The starting design was a 116-residue nanobody modelled against the bacterial ribonuclease VapC. All structures and outcomes here were computed rather than measured, so every statement about binding is a prediction drawn from a modelled interface.

Target sequence: MILLDTNVLSALMRREADPVVVAWLDAQPPESIWTTAITVFEIRFGLEILAKGRKRKALEEAFASALAEDFDGRILAFDQAAADAAATIAARQREAGRTVEIRDVQIAGIAVARKATVTTRNTRHFAGTGITLIDPWAG

Starting nanobody: EVKLVESGGGLVQPGGSLRLSCAASGSISRLLVIGWYRQTPGKQRDLVADIVLETYEEYGDSVKGRFTISRDNTKNTVYLQMNSLKPEDTAVYYCYGLDLFGNEYWGQGTQVTVSS

Computed backbone of the complex, before any changes:
Amino acid sequence: MILLDTNVLSALMRREADPVVVAWLDAQPPESIWTTAITVFEIRFGLEILAKGRKRKALEEAFASALAEDFDGRILAFDQAAADAAATIAARQREAGRTVEIRDVQIAGIAVARKATVTTRNTRHFAGTGITLIDPWAG
Amino acid sequence: EVKLVESGGGLVQPGGSLRLSCAASGSISRLLVIGWYRQTPGKQRDLVADIVLETYEEYGDSVKGRFTISRDNTKNTVYLQMNSLKPEDTAVYYCYGLDLFGNEYWGQGTQVTVSS
Repeated sequence: MILLDTNVLSALMRREADPVVVAWLDAQPPESIWTTAITVFEIRFGLEILAKGRKRKALEEAFASALAEDFDGRILAFDQAAADAAATIAARQREAGRTVEIRDVQIAGIAVARKATVTTRNTRHFAGTGITLIDPWAG
Repeated sequence: EVKLVESGGGLVQPGGSLRLSCAASGSISRLLVIGWYRQTPGKQRDLVADIVLETYEEYGDSVKGRFTISRDNTKNTVYLQMNSLKPEDTAVYYCYGLDLFGNEYWGQGTQVTVSS
């Protein structure tokens, strides 16, 4: 089970998808590719704060298409098990003097609860969480 | 918090080229929008180029075909390649960011002067 975060998912939204990300995804079992409700929230919020117009509508359509074509409804919720794991991660990050970014901690909590790998370009945002990270561009 | 610092401005002759850089203290992949605006004295800031959600590039009409925006996430830097420069491109160029929490960030600006 591999979770794609915002920057990996957004690379699939390009008219010509990023060839590095596409090649990496093609090497993975299709059913292993998931995203999270946290990532869905991030992208939907970003689209909602963009000015209405053709740019926003094009991106909305690209996002809906990526979800349908690449994930087929494989979107993990932030459930109680994820919340328990996220709380532990958040407390440890605070104790270590790190700035706690709530969305990253929630994604990490989902990953711990589901024993999933997180795919991100921002591996340092998850440093010290103990989750398995992959950067598709670091190949 | 993201801090944006521009560099690469200067004096160039018409028809010349310049490359602006914007170094970010935070990850630029966390930005909904990253790009460039420019301002001449007494006028509002105008969009030059931006990248939205790492996927959608947008250019102002007067710079299409001459300017190219790009990013290097490993260096946390966005670039503006400016070719075929004209006197009307003379302005202060600002790096701009909008994050996924709705916060806006502006650099301090770098002067570009196109003069014969």

Residues are numbered sequentially along each chain, not by an antibody scheme. The nanobody lay against a largely helical surface, using all three CDR loops. In CDR1, Arg30 reached an acidic cluster on the target, while Leu32 rested on a hydrophobic patch around target Ile49 and Leu50. CDR2 stretched from target Met13 and Arg14 to Lys55 and Leu59, and CDR3 met target Ile49, Glu101 and Arg103. Each design was made from, and compared with, the best so far, called the parent.

## Design 1: Ser29His and Arg30Tyr

Ser29His and Arg30Tyr, both in CDR1, together ranked worse than the parent. Ser29 had hydrogen-bonded to target Asn122. Arg30 had formed salt bridges with target Glu42, Glu101 and Asp104, and had both packed against and hydrogen-bonded to His125. The variant could not be placed reliably. Two rings may have fitted this polar site poorly, but the pair alone could not show which edit mattered.

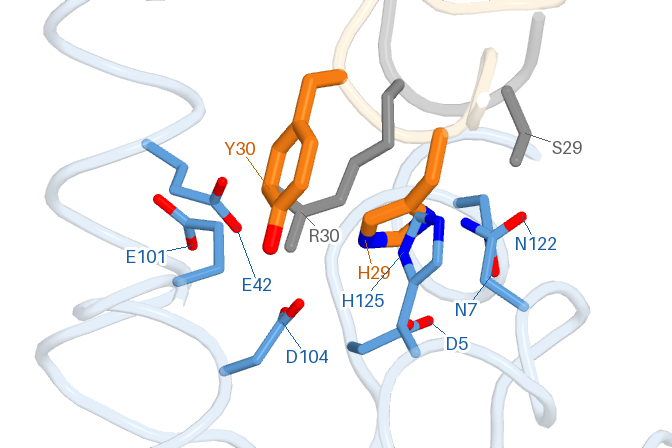
Ser29His and Arg30Tyr laid onto the parent's pose near target Glu42, Glu101, Asp104, Asn122 and His125, with old side chains gray, new ones orange and target residues blue. Throughout, dashed lines are the polar contacts of just the one model drawn; some don't hold up in repeat predictions, and the text doesn't count them.

## Design 2: Ser29Gly and Tyr56Pro

Combining Ser29Gly in CDR1 with Tyr56Pro in CDR2 was predicted to diminish binding sharply. Glycine lacks the hydroxyl that serine could offer target Asn122, and proline removed the ring that had lain against target Lys55 and Leu59. No dependable pose emerged. Both edits also alter backbone flexibility, so either loop may have lost its shape.

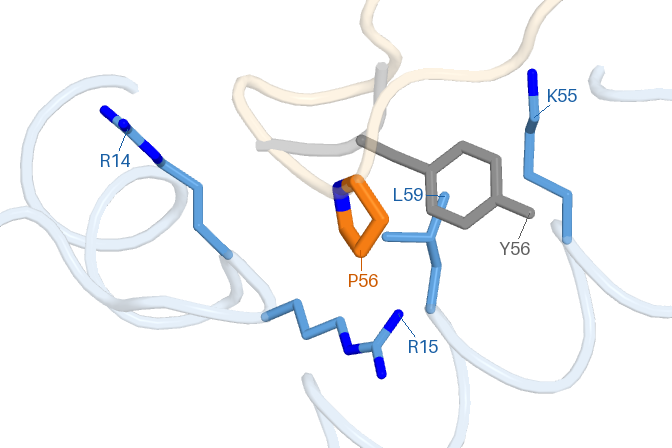
Tyr56Pro with target Arg14, Arg15, Lys55 and Leu59.

## Design 3: Arg30Asp

The CDR1 edit Arg30Asp came out behind in the prediction. It put a short, negative side chain where arginine had paired with target Glu42, Glu101 and Asp104. The model settled on no clear pose, but repulsion from these acids is a likely explanation.

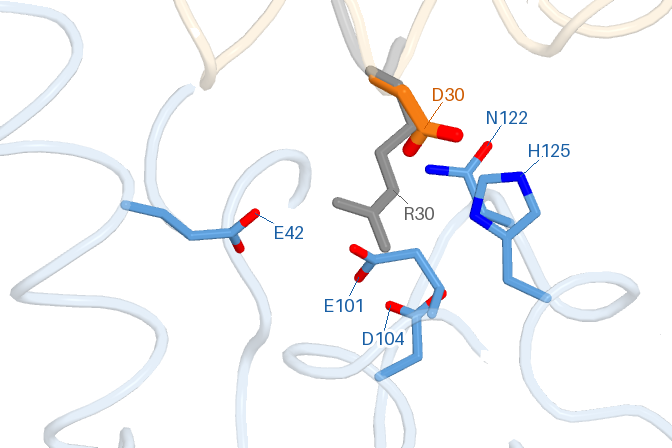
Arg30Asp laid onto the parent's pose, with target Glu42, Glu101, Asp104 and His125.

## Design 4: Arg30Tyr

On its own, Arg30Tyr was predicted to be harmless but no improvement, and the parent was retained. The salt bridges disappeared, yet tyrosine packed against target Glu101, Asp104 and His125 and hydrogen-bonded to Asp104. The pose shifted, bringing binder Leu32 onto target Phe45, Val33 onto Ile49 and Val52 onto Gly46. In exchange, Val52 left target Lys55 and Leu59, and binder Glu54 lost its backbone hydrogen bond to Arg14.

Position 30 thus appeared to accept a large, neutral hydrogen-bond donor in place of a positive charge. The result also implicated Ser29His in the decline of design 1, alone or in combination with the tyrosine.

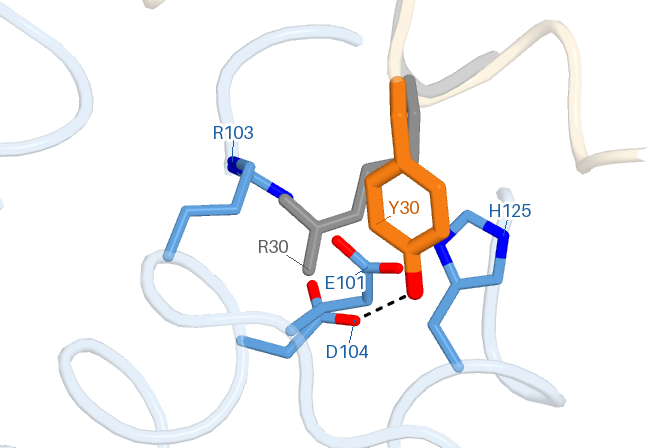
Arg30Tyr with target Glu101, Arg103, Asp104 and His125, the old binder laid onto the new pose.

## Design 5: Gly102Leu

Gly102Leu, in CDR3, was predicted to destabilize the complex severely. The glycine had only grazed target Phe45 and Ile49, and the leucine variant had no trustworthy placement. There may have been no room for a side chain, or the loop may have needed a backbone conformation that favors glycine.

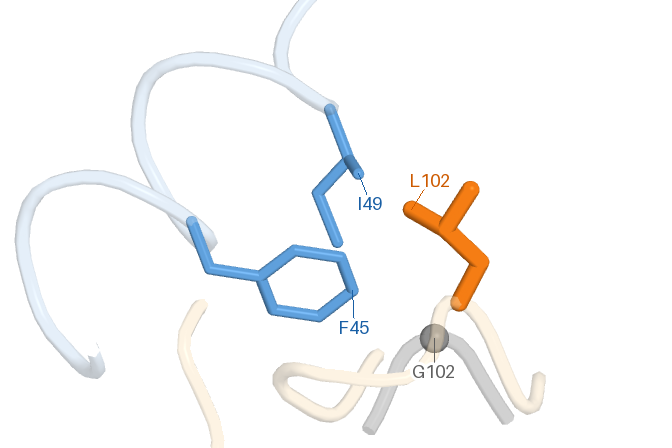
Gly102Leu laid onto the parent's pose beside target Phe45 and Ile49.

## Design 6: Leu32Arg and Leu100Pro

With Leu32Arg in CDR1 and Leu100Pro in CDR3, the design ranked far worse. Leu32 had sat against target Gly46, Ile49 and Leu50, a nonpolar surface ill suited to a charge. Leu100 had made a backbone hydrogen bond to target Arg103, which proline could have disturbed by constraining the loop. The pose was left uncertain, and either edit could have been responsible.

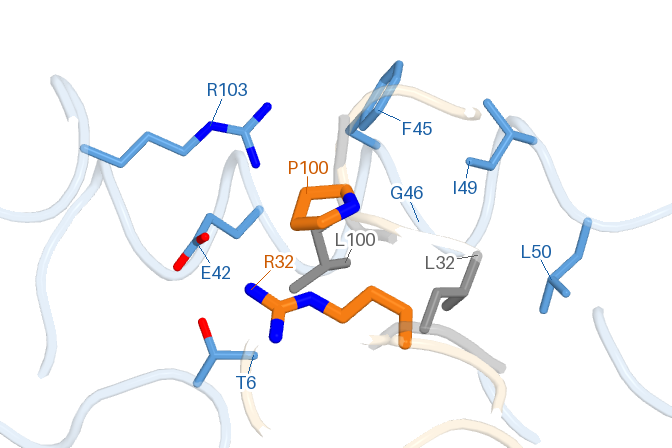
Leu32Arg and Leu100Pro laid onto the parent's pose, with target Glu42, Phe45, Gly46, Ile49, Leu50 and Arg103.

## Design 7: Val52Leu and Glu54Arg

The CDR2 pair Val52Leu and Glu54Arg was predicted to be harmful. Val52 had nestled against target Leu50, Lys55 and Leu59, and Glu54 had made a backbone hydrogen bond to target Arg14. No convincing arrangement was found for the variant. Leucine may have crowded its site, or the new positive charge may have been unwelcome near Arg14.

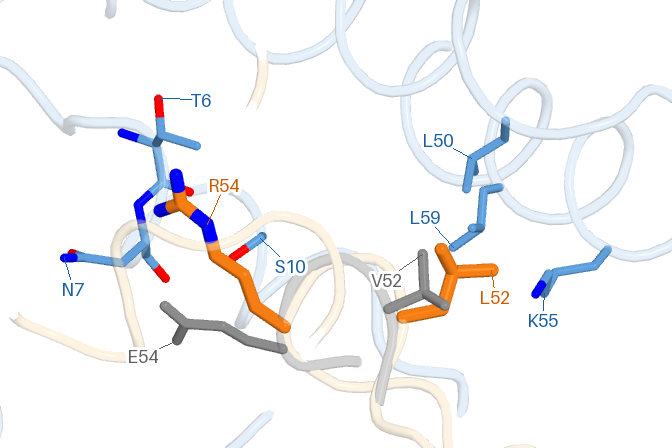
Val52Leu and Glu54Arg laid onto the parent's pose, with target Asn7, Ser10, Leu50, Lys55 and Leu59.

## Design 8: Thr55Lys

Thr55Lys, in CDR2, fell far behind in the prediction. Threonine had packed against target Met13 and Arg14, whereas the lysine variant yielded no reliable pose. A long, positive side chain beside that arginine was plausibly repelled.

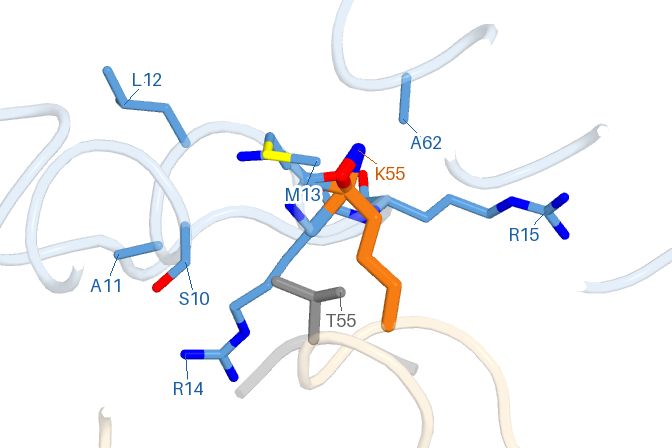
Thr55Lys with target Ser10, Ala11, Met13, Arg14 and Arg15.

## Design 9: Glu54Lys

A large loss of binding was predicted for Glu54Lys, in CDR2. The variant's placement was uncertain, and the old contact did not explain the loss, since lysine could in principle keep a backbone hydrogen bond to target Arg14. Taken with design 7, the result suggested that a positive charge at position 54 suited this surface poorly.

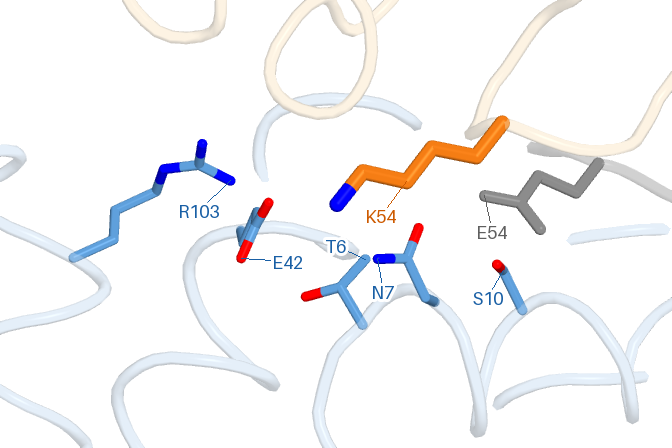
Glu54Lys with target Thr6, Asn7, Ser10, Glu42 and Arg103.

## Design 10: Leu53Thr

The CDR2 edit Leu53Thr ranked much worse than the parent. Leucine had made only light contact with target Ser10, Met13, Ile43, Leu47 and Leu59, but these line a mostly hydrophobic hollow. The variant could not be positioned with confidence. Threonine, shorter and more polar, probably covered the hollow less well.

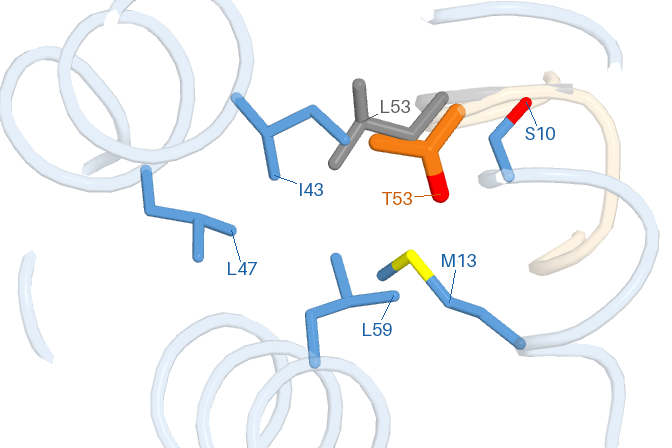
Leu53Thr laid onto the parent's pose among target Ser10, Met13, Ile43, Leu47 and Leu59.

## Design 11: Tyr56Phe

Tyr56Phe, in CDR2, was predicted to boost binding, and this design became the parent. Tyrosine had lain against target Lys55 and Leu59. Phenylalanine kept Leu59 and exchanged Lys55 for Ser10, Met13 and Arg14, perhaps because a ring without a hydroxyl settles more easily against nonpolar atoms.

The pose shifted as well. Binder Ser27 gained a hydrogen bond to target His125, Arg30 packed against Glu101, and Leu32 reached Phe45. Binder Val52 lost target Lys55 and Leu59, and Glu54 lost its backbone bond to Arg14. Design 4 had shared several of these changes without a net gain, which pointed toward the new ring contacts as a source of the benefit.

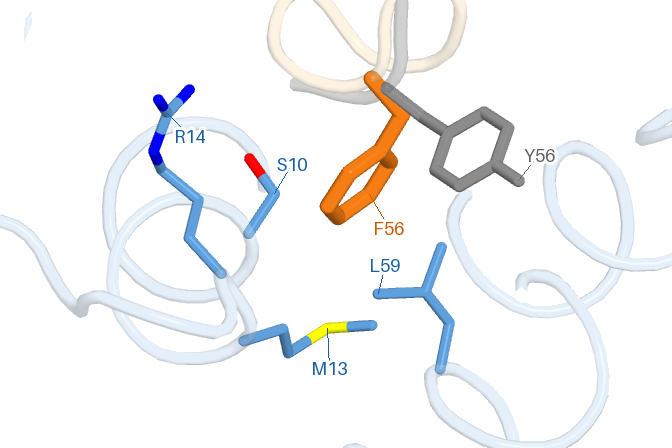
Tyr56Phe with target Ser10, Met13, Arg14 and Leu59, the old binder laid onto the new pose.

## Design 12: Thr55Ser and Phe56Thr

Together, Thr55Ser and Phe56Thr in CDR2 were predicted to be very harmful. In the parent, Thr55 had packed against target Ser10 and Arg14, hydrogen-bonding to Ser10 and, through the backbone, to Arg14. Phe56 had covered target Ser10, Met13, Arg14 and Leu59. No firm pose remained. Both edits removed packing surface, and although the ring was the larger loss, their effects were not separated.

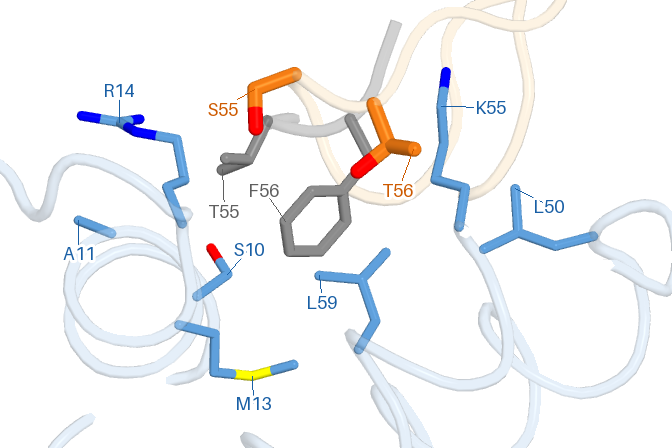
Thr55Ser and Phe56Thr with target Ser10, Met13, Arg14, Lys55 and Leu59.

## Design 13: Leu100Ser

The CDR3 edit Leu100Ser came out ahead in the prediction and was carried forward. Leucine had packed against target Glu42 and Arg103. Serine gave up Arg103 but stayed against Glu42 and added a hydrogen bond to it. A hydroxyl probably suited that carboxylate better than a hydrocarbon did. The gain came even though binder Leu53 lost contact with target Glu42 and binder Glu54 lost a hydrogen bond to Asn122.

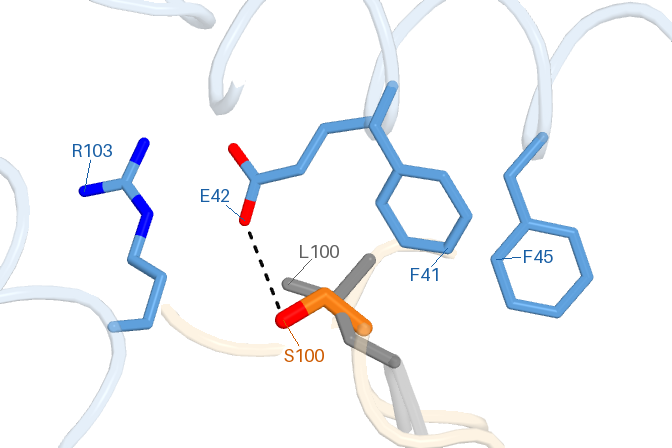
Leu100Ser with target Phe41, Glu42, Phe45 and Arg103.

## Design 14: Thr55Glu and Phe101Leu

Thr55Glu in CDR2 and Phe101Leu in CDR3 were jointly predicted to stabilize the complex, and both entered the parent. Glutamate lost threonine's hydrogen bonds to target Ser10 and Arg14, but packed against Ser10, Ala11 and Arg14 and formed a salt bridge with Arg14. Binder Phe101 had rested on target Ile102 and Arg103, whereas leucine made no lasting contact. The salt bridge was an attractive explanation, consistent with the poor showing of lysine at position 55, but neither edit was tested alone.

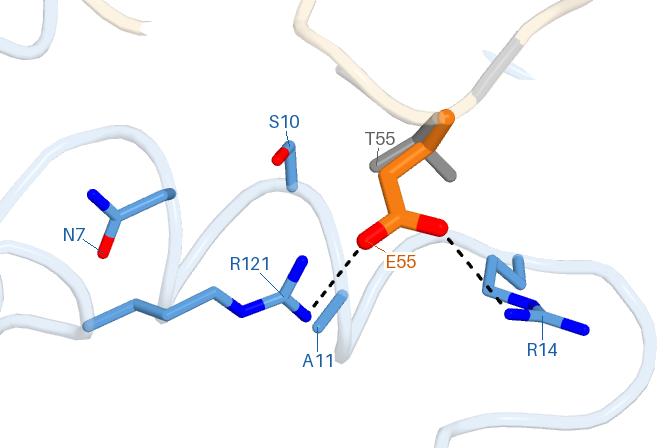
Thr55Glu with target Asn7, Ser10, Ala11, Arg14 and Arg121.

## Design 15: Glu58Gln and Leu101Ala

Glu58Gln in CDR2 and Leu101Ala in CDR3 left the ranking essentially unchanged and were not kept. Like glutamate, glutamine packed against target Leu50 and hydrogen-bonded to the backbone of Ala51, so the charge seemed dispensable. Neither leucine nor alanine at binder position 101 touched the target consistently.

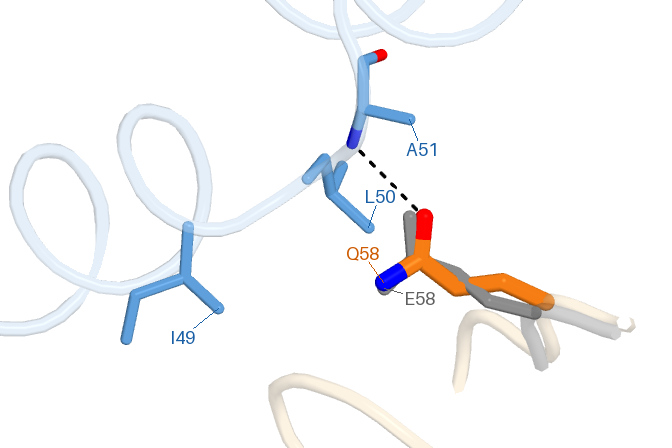
Glu58Gln with target Ile49, Leu50 and Ala51.

## The final design

Design 14 was the best overall, carrying Thr55Glu, Tyr56Phe, Leu100Ser and Phe101Leu. It ranked far better than the starting design, and its interface was predicted with confidence.

Final nanobody: EVKLVESGGGLVQPGGSLRLSCAASGSISRLLVIGWYRQTPGKQRDLVADIVLEEFEEYGDSVKGRFTISRDNTKNTVYLQMNSLKPEDTAVYYCYGLDSLGNEYWGQGTQVTVSS

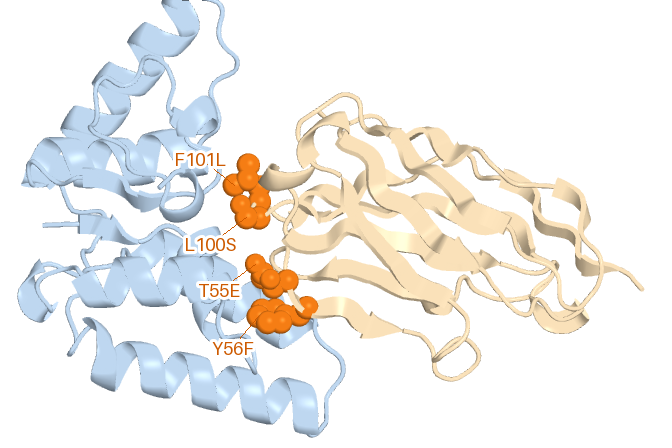
The whole final complex, with the target pale blue, the binder pale orange and side chains that differ from the start as orange spheres.

## What the target wants from a binder

The predictions favored a hydrophobic center with polar edges matched to the target's charges. Binder Leu32, Val33, Val52, Leu53 and Leu98 covered the target helix from Glu42 to Leu50, with nonpolar side chains suited to Ile43, Phe45, Gly46 and Ile49. Beside them, phenylalanine was the preferred residue tried at position 56, against target Met13, Arg14 and Leu59.

At the edges, the best design placed an acid at position 55 opposite target Arg14 and a small hydroxyl at position 100 opposite Glu42. Position 30 took arginine or tyrosine against target Glu101, Asp104 and His125, while Ser27 and Ser29 supplied hydrogen bonds around Asn122 and His125. Positions 58 and 101 appeared more tolerant.

The predictions disfavored a negative charge at binder position 30, a positive charge at 54 or 55, threonine in place of Leu53, and leucine in place of Gly102. Replacing Ser29, charging position 32, enlarging Val52, removing the ring at 56 and introducing loop prolines also accompanied predicted losses, though only in paired edits.